Mutating a minibinder against a TfoX N-terminal domain-containing protein

The target was a TfoX N-terminal domain-containing protein from the Bacteroidota/Chlorobiota group.

Target sequence: MAVSEDYITYLRDQLADLGEITGKKMFGGYGFFHEGKMFAMVGHGAFRLKVDDTNRQDFVDRGMEPFHSGGKKKGMPYWEVPVEVIEDRAELTRWARKSVAIAHSA

Starting binder sequence: HELTREEAFAYAIALEYAPDEKTIRALIKFLKRELKKAKGDPEKLKEVKNDMRNLLEWVKKNPKAAKEVEELLKQ

Co-folded model of the target and the binder:
Amino acid sequence: MAVSEDYITYLRDQLADLGEITGKKMFGGYGFFHEGKMFAMVGHGAFRLKVDDTNRQDFVDRGMEPFHSGGKKKGMPYWEVPVEVIEDRAELTRWARKSVAIAHSA
Amino acid sequence: HELTREEAFAYAIALEYAPDEKTIRALIKFLKRELKKAKGDPEKLKEVKNDMRNLLEWVKKNPKAAKEVEELLKQ
């Protein structure tokens, strides 16, 4: 699966209210970083945010699931963000701020 | 088993929060295979080299692994 440059540009624009973010292409995906800490990524066709106990319920309420690796233990910390959240800049920003805080607390 | 690209991405993400030697070795093996596949394909070679640079950053505190990745970058 290839990461669309146009989609990455769209996502970076939608996330602009977070302040300065950086990104890296990696292993066919793309990682989003805030002050050197990864808080989000695009992989396997989806935009995903970092999750812990503090924000997990938001994703569960929307029927979202964690990103799985075939050979790794369950519970990768990144979960798919529903499209209605992605397209709502204010809501996306609220969700992403939680993920940024999680990334810095680790 | 041999990692798919999909699995390699998941393994790379795992290194960011829980690095271990088994994951590092699996990614190195994956990159060696991808380097062979990239022969004669400049765009694919560029992608593989970028992935090697990212892995190098994640394994910088593991001198043996870092040296191995650096040697791959020279190819």

All structures and changes in binding described here were computed, and none was measured.

1. The binder mutation D20W left predicted binding about the same. D20, in a loop, had no stable contact with the target, and the tryptophan only grazed target K74. Elsewhere, binder E16 gained a hydrogen bond to target Y78 and binder Y17 settled against that ring, without evident benefit. The starting design remained the running best.

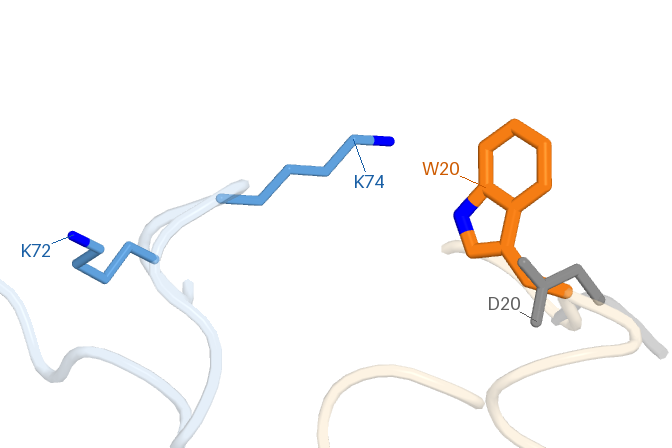
D20W with target K72 and K74, showing the old side chain in gray, the new one in orange and target residues in blue. Only one of the repeated predictions is pictured each time, with dashes for its possible hydrogen bonds; the text counts only contacts that most of the models share.

2. E6D+F30L was expected to reduce affinity and was dropped. In helix 1, the aspartate kept the glutamate's packing and backbone hydrogen bond with target H44. In helix 2, the leucine still met target F27, and binder Y17 also gained a hydrogen bond to target K50. The contacts did not explain the loss, and neither mutation could be blamed alone.

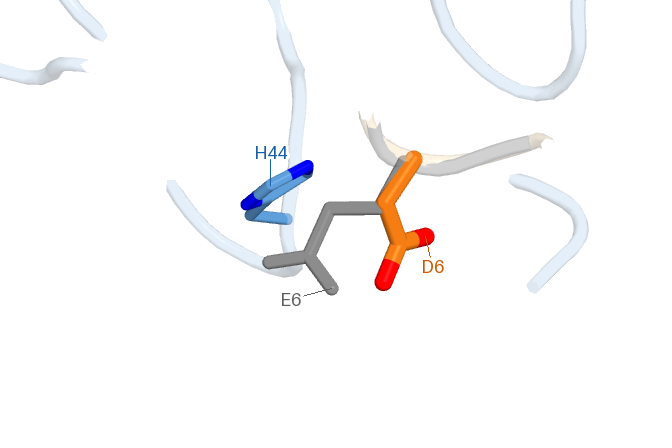
E6D beside target H44.

3. Y17F came out level in the prediction and was not kept. The tyrosine in helix 1 had rested against target M76 and P77, while the phenylalanine retained only P77. Neither the hydroxyl nor the ring's contact with M76 appeared to contribute much.

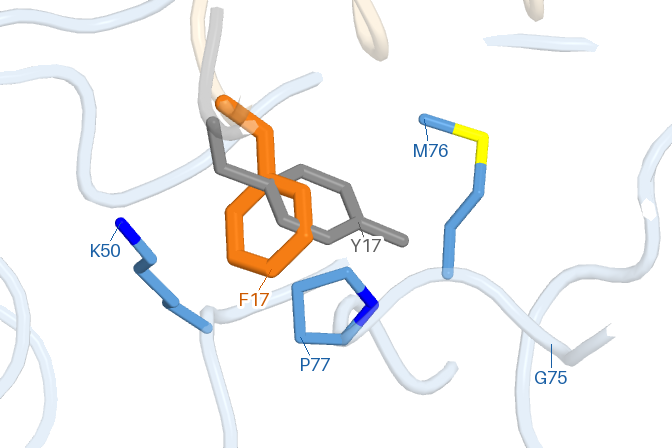
Y17F with target K50, G75, M76 and P77.

4. Predicted binding was weaker with A12G, so the alanine stayed. Its methyl group in helix 1 had touched target F27, whereas glycine made no lasting contact. The cost may have come from losing that small hydrophobic contact, from glycine's tendency to loosen a helix, or both.

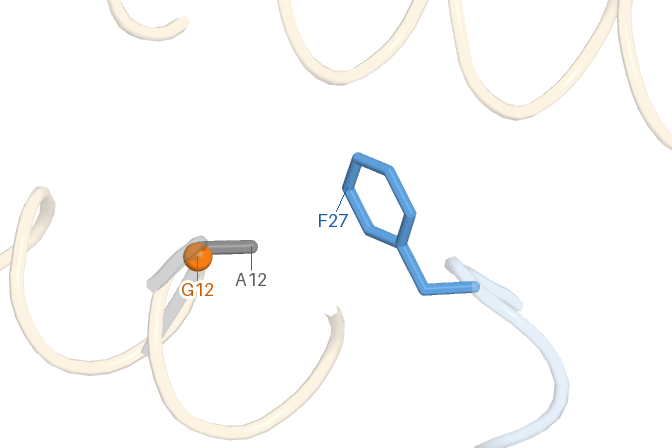
A12G next to target F27.

5. D51Y was computed to be unfavorable and was discarded. D51, in helix 3, had lain against target F27 and hydrogen-bonded to its backbone. The variant could not be placed reliably on the target, so its contacts were unknown. A bulky ring plausibly could not replace a short carboxylate so near the target's main chain.

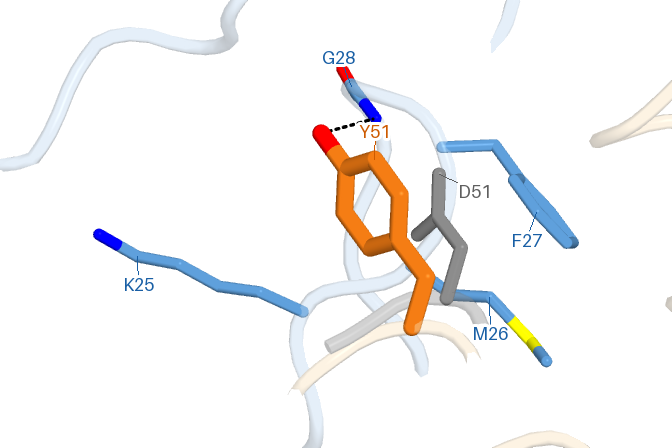
D51Y with target K25, M26, F27 and G28.

6. A14N made little difference to predicted affinity and was set aside. The alanine in helix 1 had brushed target K72 and M76, and the asparagine leaned more fully on M76. A polar amide probably gained little from meeting a nonpolar methionine.

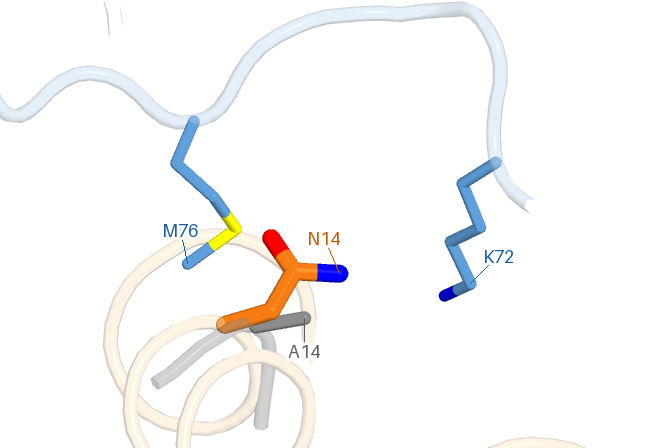
A14N near target K72 and M76.

7. D51E came out behind the running best in the prediction. The glutamate still touched target F27 but lost the aspartate's hydrogen bond to its backbone, and binder N50 lost its bond to the backbone of target K25. Since the charge was unchanged, the extra methylene likely upset the geometry of these bonds. D51 was retained.

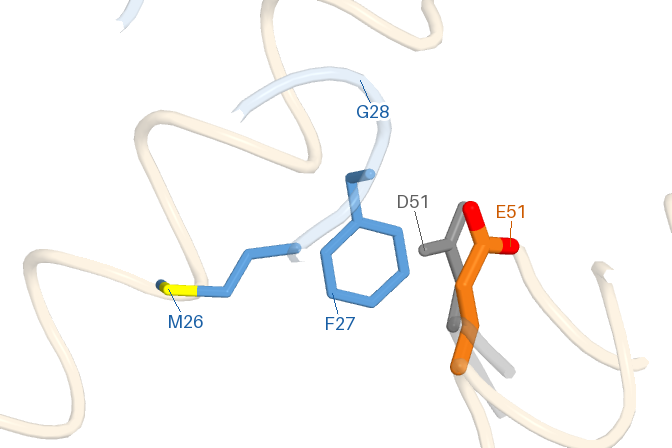
D51E alongside target M26, F27 and G28.

8. With I13L, predicted binding was essentially unchanged, as was the running best. The isoleucine in helix 1 had sat among target M38, M76 and Y78. The leucine kept M38 and Y78 but traded M76 for M41 and F67, suggesting that this hydrophobic patch accepted more than one aliphatic shape.

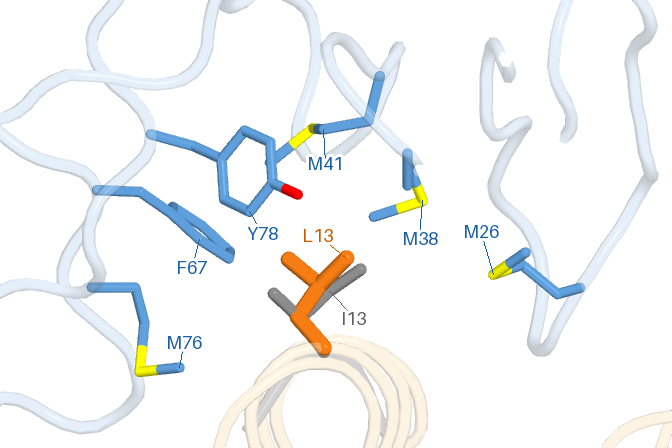
I13L among target M26, M38, M41, F67, M76 and Y78.

9. W58R was expected to reduce affinity greatly and was rejected. The tryptophan in helix 3 had covered target M26 and F27, while the arginine variant had no dependable modelled arrangement. A flexible, charged side chain was presumably a poor substitute for an aromatic ring on this nonpolar surface.

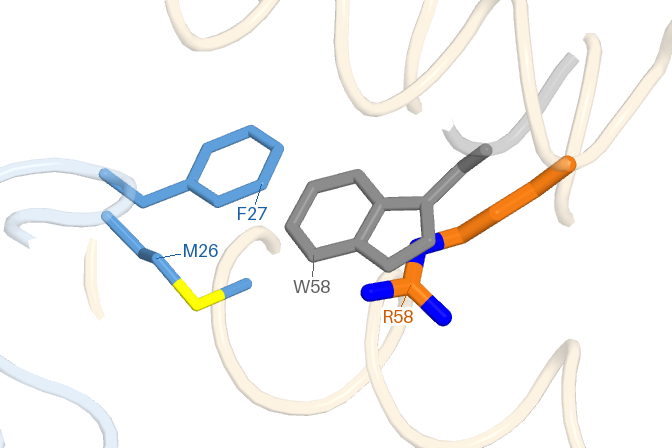
W58R with target M26 and F27.

10. E7S was computed to be neutral and was not carried forward. The glutamate in helix 1 had only skimmed target G70, and the serine made no persistent contact, consistent with a position at the margin of the interface.

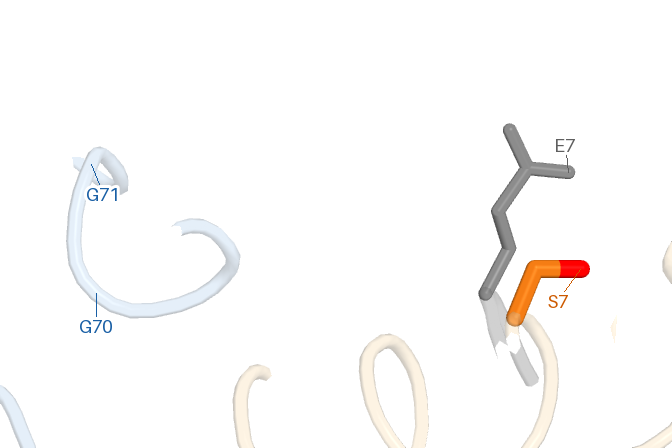
E7S near target G70 and G71.

11. Y17Q was expected to enhance affinity, and this variant became the running best. The tyrosine's packing against target M76 and P77 gave way to light contacts with target K50, M76 and Y78, while binder A10 lost touch with target F67. These sparser contacts did not explain the gain. Since phenylalanine had been neutral, a flexible amide may simply have suited the polar ends of K50 and Y78 better than either ring.

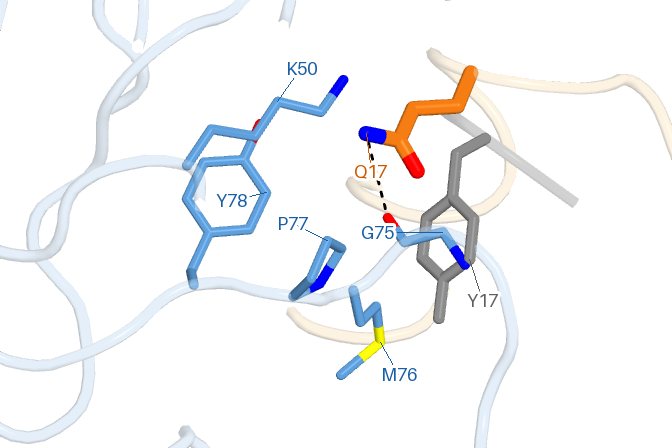
Y17Q with target K50, G75, M76, P77 and Y78.

12. Predicted binding was far weaker with D51W, which was discarded. The indole replaced the carboxylate that had bonded to the backbone of target F27, and no trustworthy bound structure emerged. Together with the tyrosine and glutamate variants, this suggested that the position needed a short hydrogen-bond acceptor.

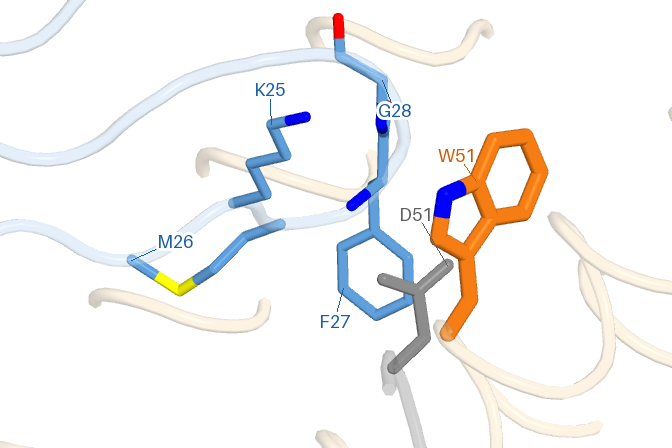
D51W beside target K25, M26, F27 and G28.

13. E6R roughly tied with the running best in the prediction and was not adopted. Like the glutamate, the arginine lay against target H44, and it added hydrogen bonds to H44 and the backbone of target H68. Even a charge reversal was therefore tolerated, and the new bonds perhaps only replaced bonds to water.

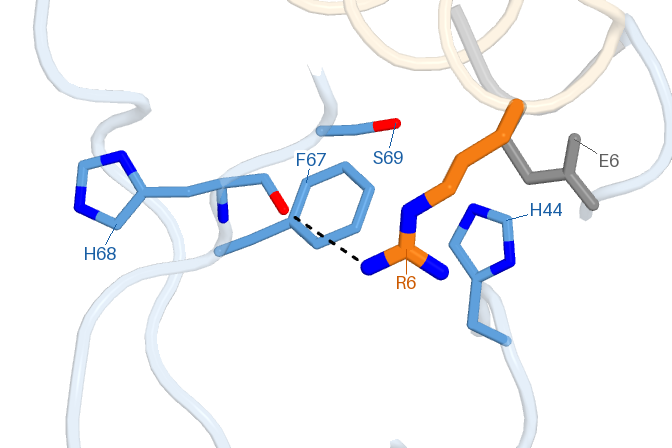
E6R with target H44, F67, H68 and S69.

14. Q17S+N54D was computed to be strongly unfavorable, and both mutations were dropped. Q17 had lightly touched target K50, M76 and Y78, and N54, in helix 3, had hydrogen-bonded to the backbone of target K25. The variant's placement was too uncertain to assign contacts. Serine may have been too short, or aspartate's charge costly near the target backbone, but the two effects could not be separated.

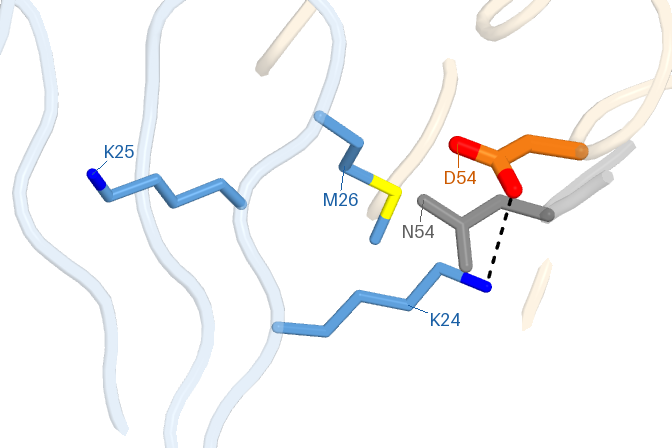
N54D near target K24, K25 and M26.

15. N54V came out ahead in the prediction and joined Y17Q in the running best. The valine gave up the asparagine's hydrogen bond to the backbone of target K25 and nestled against target M26, while binder W58 gained contact with target F33. Extending the hydrophobic surface here was apparently worth more than the polar bond.

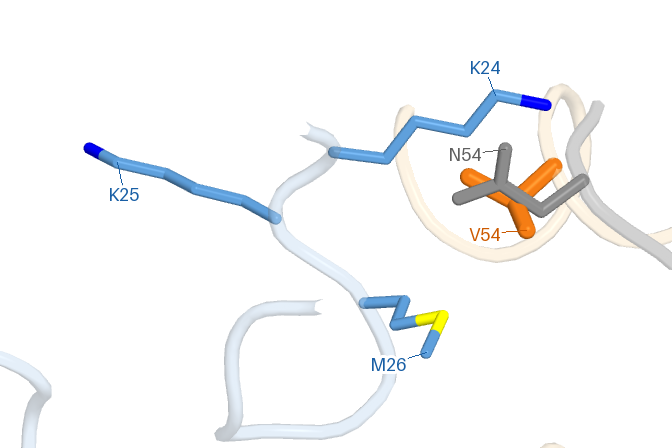
N54V with target K24, K25 and M26.

16. Predicted binding was stronger with I13V+W58F, and both mutations entered the running best. The valine kept the isoleucine's contacts with target M38, M76 and Y78 but lost one with M41, which I13 had made in the preceding design. The phenylalanine met target M26 and F33, as the tryptophan had, and binder A10 regained target F67. Smaller hydrophobic side chains may have let the helices seat more closely, though neither mutation could be credited alone.

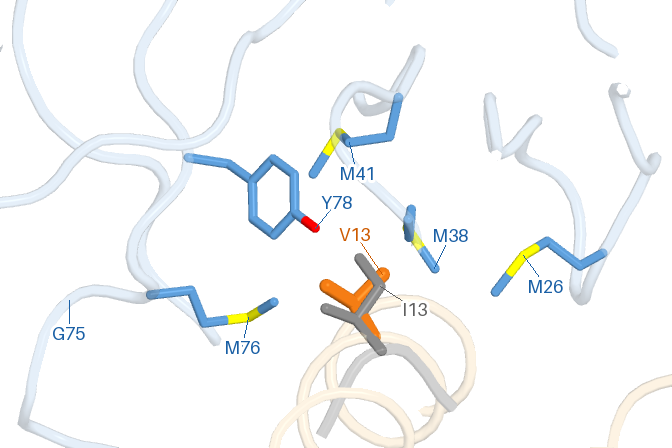
I13V among target M26, M38, M41, G75, M76 and Y78.

17. E6Q had no appreciable effect on predicted affinity and was not kept. The glutamine preserved the packing against target H44 and added a hydrogen bond to it, while binder A10 lost contact with target F67. As with arginine, extra hydrogen bonding here brought no evident reward.

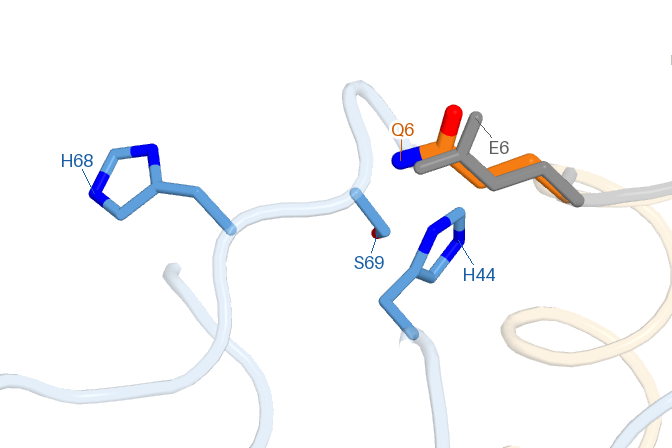
E6Q beside target H44, H68 and S69.

The best design overall carried I13V+Y17Q+N54V+W58F. It came out far ahead of the starting design in the prediction, and its interface was modelled with confidence.

Final binder sequence: HELTREEAFAYAVALEQAPDEKTIRALIKFLKRELKKAKGDPEKLKEVKNDMRVLLEFVKKNPKAAKEVEELLKQ

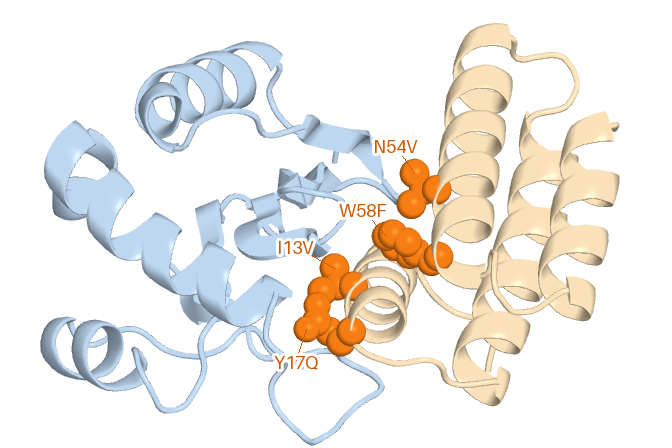
The whole final complex, with the target in pale blue, the binder in pale orange and the side chains of I13V, Y17Q, N54V and W58F as orange spheres.

The predictions favored a binder that enclosed target M26 and F27 in largely hydrophobic side chains. Binder F9, A12, L27, F30 and L31 gathered around F27, although F9, L27 and L31 were never varied. Binder V54 and F58 covered M26, pointing to a compact nonpolar residue at position 54 and an aromatic ring at 58. Binder position 13 suited an aliphatic side chain against target M38, M76 and Y78.

Among the binder's polar residues, the predictions favored aspartate at 51, bonded to the backbone of target F27 next to the bond from N50 to the backbone of target K25. They also favored glutamine at 17, which hydrogen-bonded to target K50 and Y78 in the final model. The single mutations at binder positions 6, 7, 14 and 20 mattered little. The changes to avoid, on this computed evidence, were glycine at 12, a longer or bulkier residue at 51, arginine at 58, and the pairs E6D+F30L and Q17S+N54D.